# Exploring an antibody interface with a bacterial BON domain

The target is a bacterial BON domain-containing protein: MVDGDTGGVVTLRGNVDSMAQKDLTTEYARDVEGVTKVNNEMTVSAMNKKPAESTVVEKVGALLEAVDDASITALVKTTLRYHRSTSALKPTVETHEGIVSMQGNATTAAQKDLATKLVSDLHGVKKVVNNMTVE

The starting binder is an antibody Fv with a heavy and a light chain: VH: EVQLQESGAELMKPGASVKISCKATGYISGPGIIEWIKQRPGHSLEWIGEINIDYGSTYYNEKVKGKVTFTADASSNTAYMQLSSLTSEDSAVYYCARTTLINAYWGQGTTLTVSS VL: DIELTQSPATLSVTPGDSVSLSCRASQSVLPYLHWYQQKSHESPRLLIKYASLLLSGIPSRFSGSGSGTDFTLSINSVETEDFGVYFCQQSLELPFTFGGGTKLDIK

Predicted structure:
């Protein structure tokens, strides 16, 4: 819910699943024509309930016999496939010594940035280089 | 309760086209990806491809290039698979499925028989 | 495409026996290997996801394991309801692929 009725100041309210999503929502509100300031009052609900998707990502990570680049690449692809907001993305993913690079097309900048944050939080990932283009 | 309901069995002649539907009901978290799987009698399962109902994006197994087209109606949570230029090799049961990170839900299957 | 080879093609057992079904992948897919059961005239039923994660509602006599390219579905003390065909499936990369199946028959 957006409450922005004066001076280009927008206040964001509601629930999001993660701090990454909260931060991304702020950035997208800043890109709206006429917005000069964003006050993000959204709550991160993941602290008070365990989302099924984040629990499953933890379980899948624990099934890996060893943390290696191929396993990290596969975890990245699976994570993006089964997340509602990134499931349309089908990046080419390469991992070298825990550094994940992604290429391809993203539908929105928000989806690209969320993909970066989700991947950064995965077990074994040291750094993310997101070279996807927004089209 | 998540359920996938497919359209009824089809008896078709070679050269025709057919459209099979898959209506998803119930809510699960995660994306609206509907996968399609073919199984000829006495054979294994063959993954045909998928459509993301939420975004309209598709992926086709190269082996079905030109044979299959996926569409969807997001407002009714229904995915469609159209098969064209039917031959006897298209006779099979066609399943739709929705997989999540830890679960899989399958339709009851649509039997397609192509005979002259 | 990743090829999955299942063996044996048919396995005949008496209820109470313990069995192991093999799935070999043409490249490493761990843990993105899943097991389905299909009974006659029914849709496939997911038993195990990610090599060893047993789905809710599936009897504990089922278990899965794997290393690299070699994966095993084990059934301790087969029951009459377990007869049918078992398929492995990989989800490492598109297109997803299934093995040829192992038919578990009553002796």
């Amino acid at each position: 819910m957006v409450d922005g009725d004066t001076g280009g100041v927008v206040t964001l309210r509601g629930n999001v699943d993660s701090m990454a999503q909260k931060d991304l929502t702020t950035e997208y509100a800043r890109d709206v024509e006429g917005v000069t300031k964003v006050n993000n009052e959204m709550t991160v609900s993941a602290m008070n309930k365990k989302p099924a998707e984040s629990t499953v990502v933890e379980k899948v990570g624990a099934l890996l016999e060893a943390v290696d680049d191929a396993s990290i690449t596969a975890l990245v692809k699976t994570t993006l496939r089964y997340h509602r907001s990134t499931s349309a993305l089908k990046p080419t993913v390469e991992t070298h010594e825990g550094i994940v690079s992604m290429q391809g097309n993203a539908t929105t900048a928000a989806q690209k940035d969320l993909a970066t944050k989700l991947v950064s939080d995965l077990h074994g990932v040291k750094k993310v280089v997101n070279n996807m283009t927004v089209e | 309760e998540v359920q996938l309901q497919e359209s009824g069995a089809e008896l078709m002649k070679p050269g025709a086209s057919v459209k099979i539907s898959c209506k998803a009901t119930g809510y699960i978290s995660g994306p609206g990806i509907i996968e399609w799987i073919k199984q000829r009698p006495g054979h294994s399962l063959e993954w045909i491809g998928e459509i993301n109902i939420d975004y309209g994006s598709t992926y086709y197994n190269e082996k079905v290039k030109g044979k299959v087209t996926f569409t969807a109606d997001a407002s009714s949570n229904t995915a469609y698979m159209q098969l064209s230029s039917l031959t006897s090799e298209d006779s099979a049961v066609y399943y739709c499925a929705r997989t999540t990170l830890i679960n899989a839900y399958w339709g009851q299957g649509t039997t397609l028989t192509v005979s002259s | 495409d990743i090829e999955l080879t299942q063996s044996p093609a048919t396995l005949s057992v008496t209820p109470g026996d313990s069995v192991s079904l093999s799935c070999r992948a043409s490249q490493s897919v761990l843990p993105y290997l899943h097991w389905y059961q299909q009974k006659s005239h029914e849709s496939p039923r997911l038993l195990i996801k990610y090599a060893s994660l047993l789905l809710s509602g599936i009897p504990s006599r089922f278990s899965g394991s794997g290393s690299g390219t070699d994966f095993t579905l084990s059934i301790n003390s087969v029951e009459t309801e377990d007869f049918g065909v078992y398929f492995c499936q990989q989800s490492l990369e598109l297109p997803f692929t299934f093995g040829g199946g192992t038919k578990l028959d009553i002796k």

The site has a largely nonpolar helical surface, including target V56, V60, L63, L64, A74 and T78. Target R81 and Y82 lead from there into a loop carrying R84, S87, A88 and K90. Binder residues are labelled heavy or light, and numbering runs sequentially along each chain rather than by an antibody convention.

All structures and outcomes here come from computation, so they are plausible predictions that have not been measured. Each variant is built from, and compared with, the best design so far, called the template.

## The heavy chain's CDR-H3 and CDR-H2

What happens with two aromatic replacements in CDR-H3, heavy T100W/L101Y?

Result: Predicted affinity is lower, and the template stays. Heavy T100 only grazes target Y82, while heavy L101 rests against target V56 and Y82. The variant cannot be placed reliably on the target. Crowding is a plausible cause, but neither replacement can be singled out.

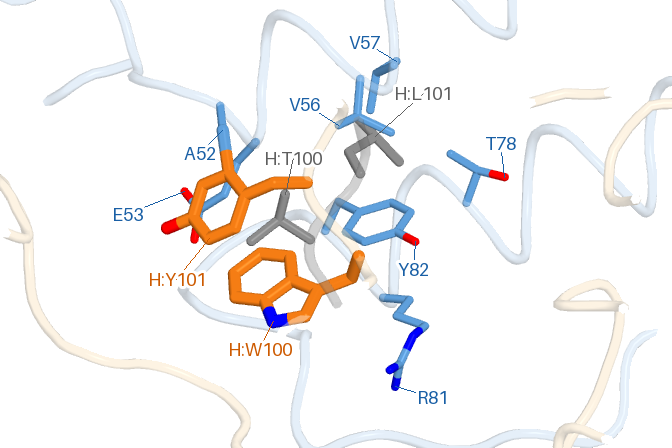
Heavy T100W/L101Y near target V56, T78 and Y82, with old side chains in gray, new ones in orange and target residues in blue. Only one of the repeated predictions is pictured each time, with dashes for its possible hydrogen bonds; the discussion ignores those that don't recur across predictions.

How does heavy S57L, in CDR-H2, fare?

Result: Predicted affinity is higher, making this the new template. Serine hardly reaches target A88, whereas leucine packs against it. A nonpolar neighbor probably suits that alanine, enough to offset losing the hydrogen bond from heavy T99 to target Y82 and the contact of light L92 with target A74.

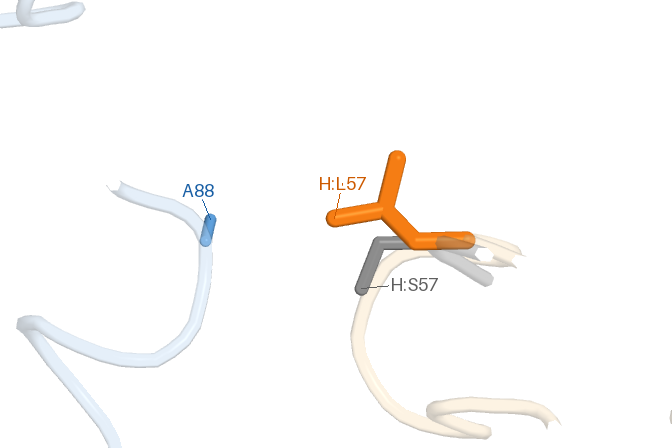
Heavy S57L beside target A88.

Back in CDR-H3, what does heavy T99V/I102D do?

Result: The pair gives higher predicted affinity and is carried forward. Heavy V99 brushes target Y82 just as threonine did. Heavy I102 lay against target V56, but the aspartate has no stable partner. These contacts do not explain the gain.

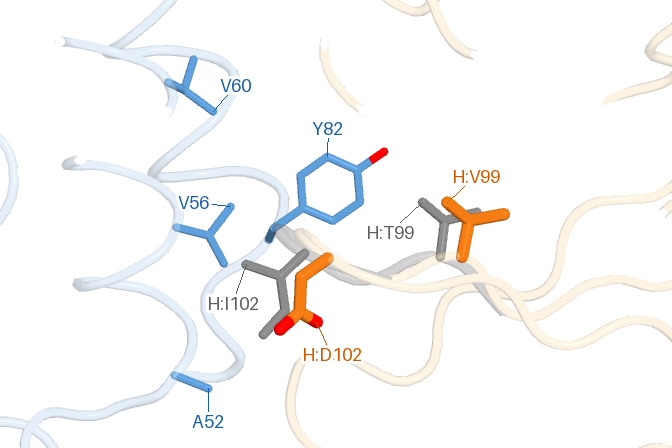
Heavy T99V/I102D with target V56, V60 and Y82.

## Loops facing the helices

What follows from light P31I, in CDR-L1?

Result: This variant has higher predicted affinity and becomes the template. Proline contacts target L64, while isoleucine covers both L63 and L64, probably burying more nonpolar surface. Neighboring light Y32 also gains hydrogen bonds to target T78 and the backbone of target A74, which may contribute.

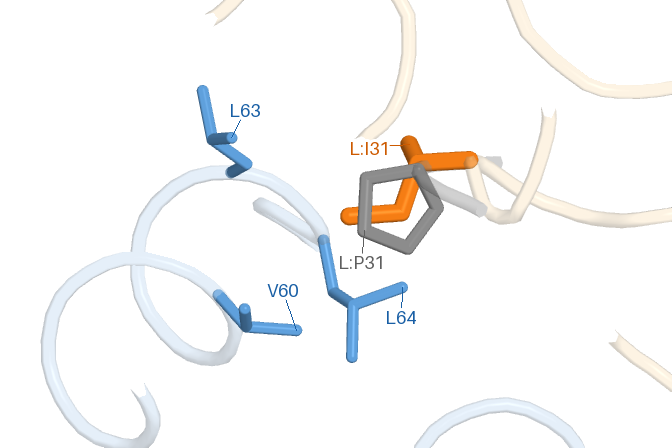
Light P31I alongside target V60, L63 and L64.

Does heavy S29N, in CDR-H1, make a difference?

Result: Predicted affinity is about the same, so serine stays. Where serine skims target E53, asparagine packs against it and forms a hydrogen bond. That bond may merely substitute for one with water.

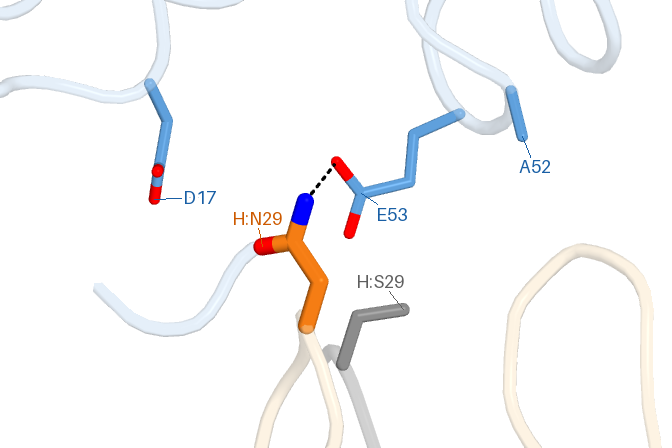
Heavy S29N near target D17, A52 and E53.

What about heavy L101I together with light L94E, in CDR-L3?

Result: Predicted affinity is higher, and both replacements enter the template. Heavy I101 keeps leucine's contacts with target E53, V56 and Y82 and adds V57 and T78, suggesting that its branching fits well. Light L94 scarcely met target K90, but glutamate forms a salt bridge with that positive side chain. Elsewhere, heavy I33 gains contact with target Y82, and heavy Y59 with target K90. Either replacement, or both, could be responsible.

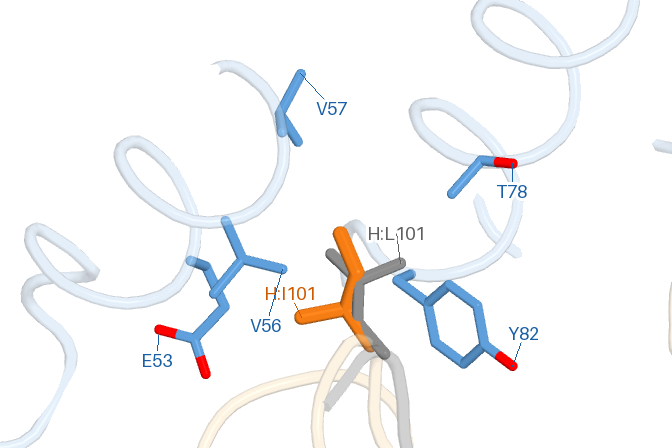
Heavy L101I among target E53, V56, V57, T78 and Y82.

## Charges and tyrosines across the site

How does the design respond to heavy E50K/Y55F, in CDR-H2?

Result: Predicted affinity is far lower, and the pair is dropped. In the template, heavy E50 makes a salt bridge with target R81, while heavy Y55 hydrogen-bonds to the backbone of target R84 and leans on A88. The variant has no dependable bound arrangement. Lysine probably repels the arginine, and phenylalanine lacks tyrosine's hydroxyl, but their effects cannot be separated.

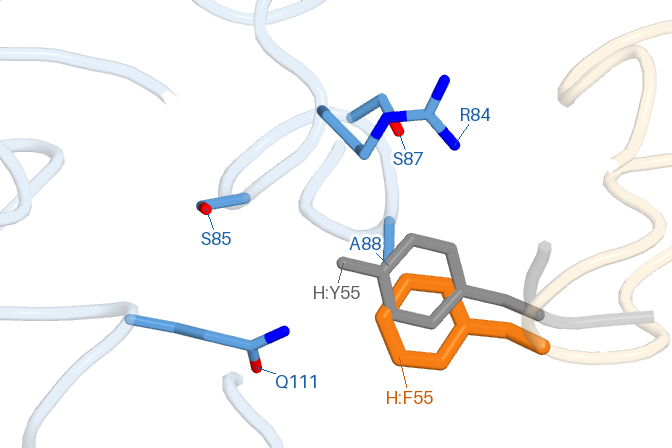
Heavy Y55F, with the variant overlaid on the earlier design's pose, near target R84, S87 and A88.

On the light chain, what comes of Y32L/Y50S?

Result: The variant's predicted affinity is far lower, so both tyrosines remain. Light Y32 lies against target L64, A74 and T78, hydrogen-bonding to T78 and the A74 backbone; leucine retains only the packing against A74. Light Y50, in CDR-L2, covers target V60, whereas serine just grazes V56 and V60. Lost ring surface and hydrogen bonds are the likely combined cost, despite a new salt bridge between heavy E50 and target K90.

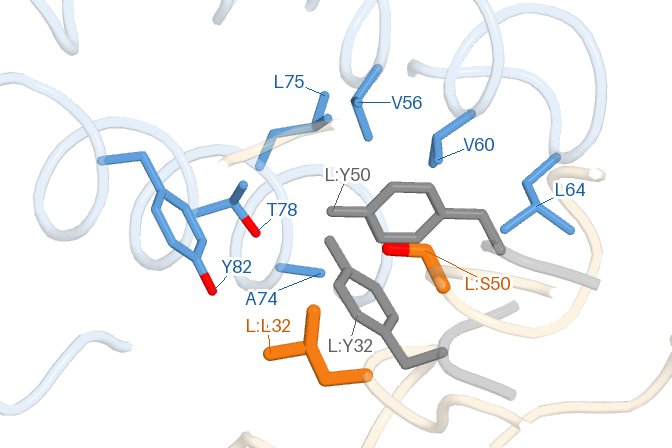
Light Y32L/Y50S with target V60, L64, A74 and T78.

## CDR-H2 and CDR-L2

What does heavy Y55L do alone?

Result: Predicted affinity is lower, and tyrosine is kept. Leucine loses the hydrogen bond to the target R84 backbone and hardly reaches A88. Salt bridges appear elsewhere without making up the difference, so this loop seems to favor tyrosine's reach and hydroxyl.

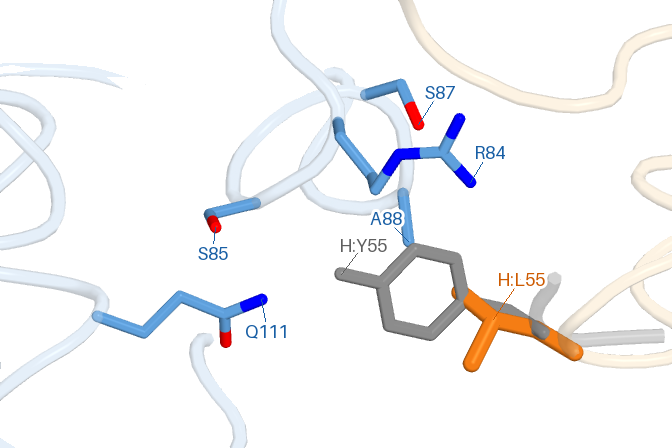
Heavy Y55L next to target R84, S87 and A88.

And heavy L57V, two positions along?

Result: There is little change in predicted affinity, and the template keeps leucine. Valine gives up most of the contact with target A88. Nonpolar character may therefore matter more here than close packing on that alanine.

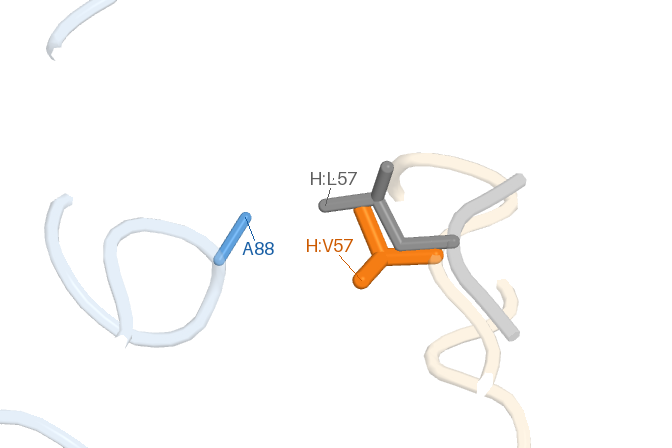
Heavy L57V beside target A88.

How does light L53M, in CDR-L2, compare?

Result: Predicted affinity holds roughly level, and the replacement is not adopted. Leucine sits against target L63, while methionine only brushes it, suggesting that this contact contributes modestly.

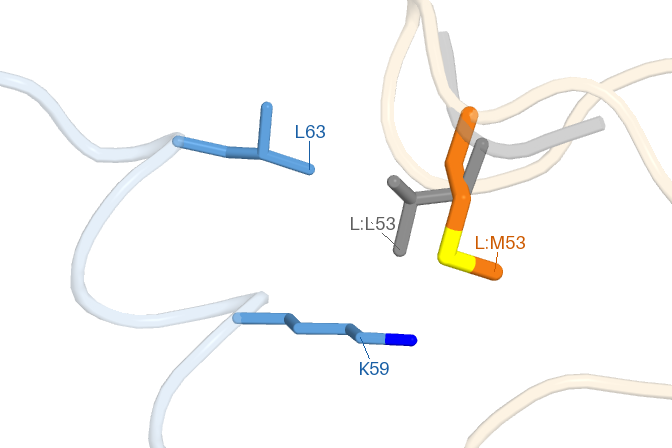
Light L53M near target K59 and L63.

## Around target R81, Y82 and K90

What is the effect of heavy I101H with light L30I?

Result: Predicted affinity is lower, leaving the template as it is. Histidine keeps isoleucine's contacts with target V56 and Y82 but loses E53, V57 and T78. Light L30 rests on target L64, whereas isoleucine only skims it and nearby residues. Both positions pack less well, and either could explain the decline.

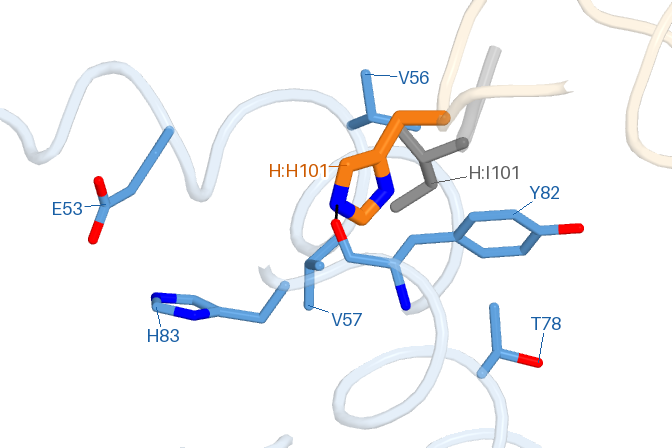
Heavy I101H among target E53, V56, V57, T78 and Y82.

What happens when heavy I33V accompanies light F96I?

Result: The pair has lower predicted affinity and is set aside. Heavy I33 presses on target R81 and Y82, and light F96 on R81. Valine scarcely reaches the arginine, and light I96 makes no lasting target contact. Target R81 appears to benefit from nonpolar packing as well as opposite charges, although neither replacement is tested alone.

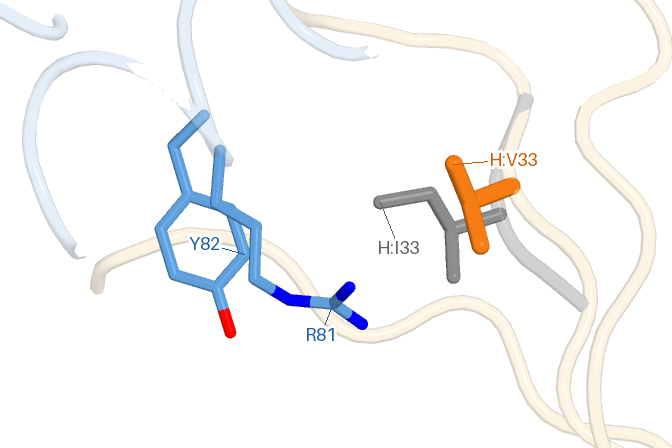
Heavy I33V with target R81 and Y82.

Does heavy Y59A, in CDR-H2, change the picture?

Result: Predicted affinity is essentially unchanged, and the template stands. Tyrosine's packing against target K90 largely disappears with alanine. Heavy L57 picks up contact with that lysine, which may compensate.

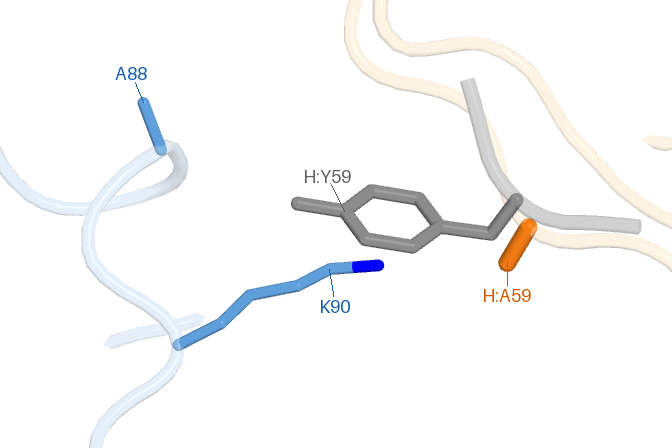
Heavy Y59A near target A88 and K90.

How does heavy I101W fare by itself?

Result: Predicted affinity is far lower, so isoleucine stays. Tryptophan retains contact with target V56, V57, T78 and Y82, loses E53, and reaches V60 and T79. Meanwhile, heavy P31 loses contact with target H83, and heavy I33 with target Y82. The bulky ring may disturb the surrounding fit, even while touching a wider surface.

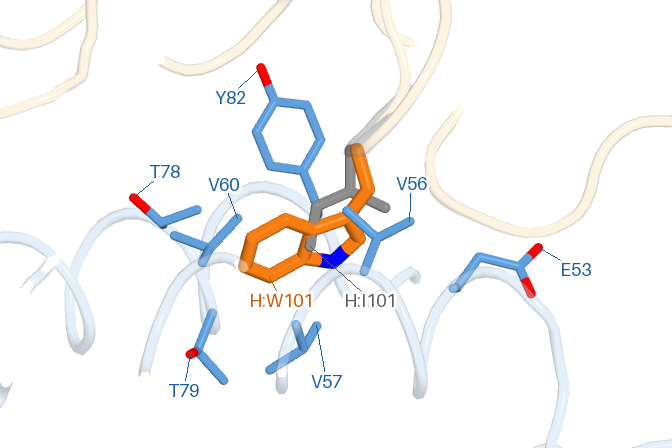
Heavy I101W among target V56, V57, V60, T78, T79 and Y82.

What about its neighbor, with heavy D102S?

Result: Predicted affinity stays about the same, and aspartate is retained. In this template it rests against target V56, and serine does likewise. The negative charge seems dispensable.

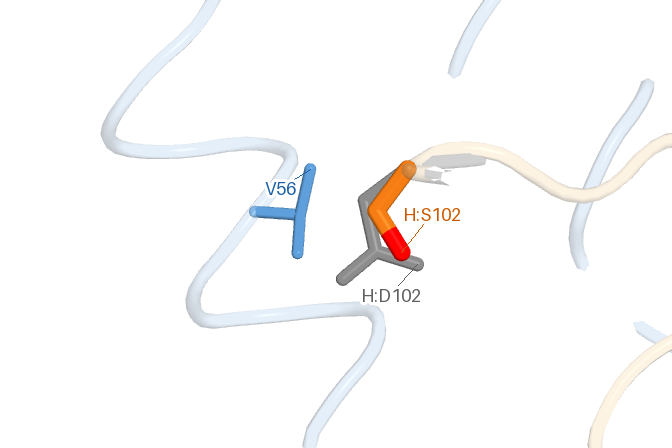
Heavy D102S beside target V56.

## The whole interface

The best design carries heavy S57L/T99V/L101I/I102D and light P31I/L94E. Its predicted affinity is far higher than the starting design's, and its interface is modelled with confidence.

Its sequence is: VH: EVQLQESGAELMKPGASVKISCKATGYISGPGIIEWIKQRPGHSLEWIGEINIDYGLTYYNEKVKGKVTFTADASSNTAYMQLSSLTSEDSAVYYCARVTIDNAYWGQGTTLTVSS VL: DIELTQSPATLSVTPGDSVSLSCRASQSVLIYLHWYQQKSHESPRLLIKYASLLLSGIPSRFSGSGSGTDFTLSINSVETEDFGVYFCQQSLEEPFTFGGGTKLDIK

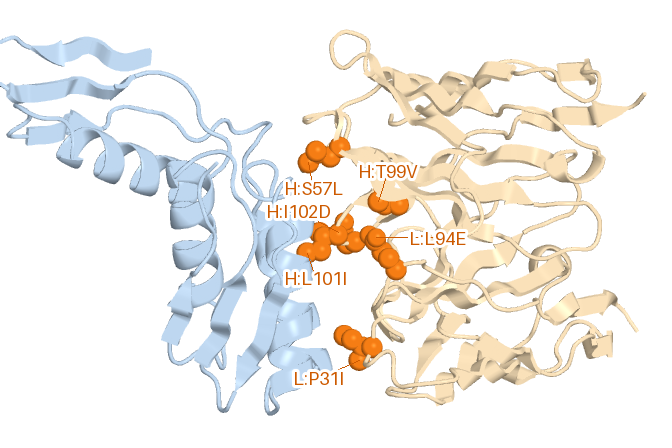
The final complex, with the target in pale blue, the binder in pale orange and side chains that differ from the start as orange spheres.

Against the target's helices, the predictions favor branched, nonpolar side chains: isoleucine at light 31 for target L63 and L64, and isoleucine at heavy 101 among target V56, V57, T78 and Y82. They also favor keeping light Y32 and Y50, which are tested only together.

Around target R81, the favored arrangement combines salt bridges from heavy E35 and E50 with packing from heavy I33 and light F96. Along the target loop, it offers heavy Y55 to the R84 backbone, leucine or valine at heavy 57 near A88, and light E94 opposite K90, though that glutamate's benefit is not isolated.

Heavy 29, 59 and 102 and light 53 tolerate the single replacements tried. The predictions argue against tryptophan, and possibly other rings, at heavy 101, and against leucine at heavy 55. On the evidence of paired replacements, they also discourage a positive charge at heavy 50, removing both light-chain tyrosines from the interface, and trimming the side chains that flank target R81.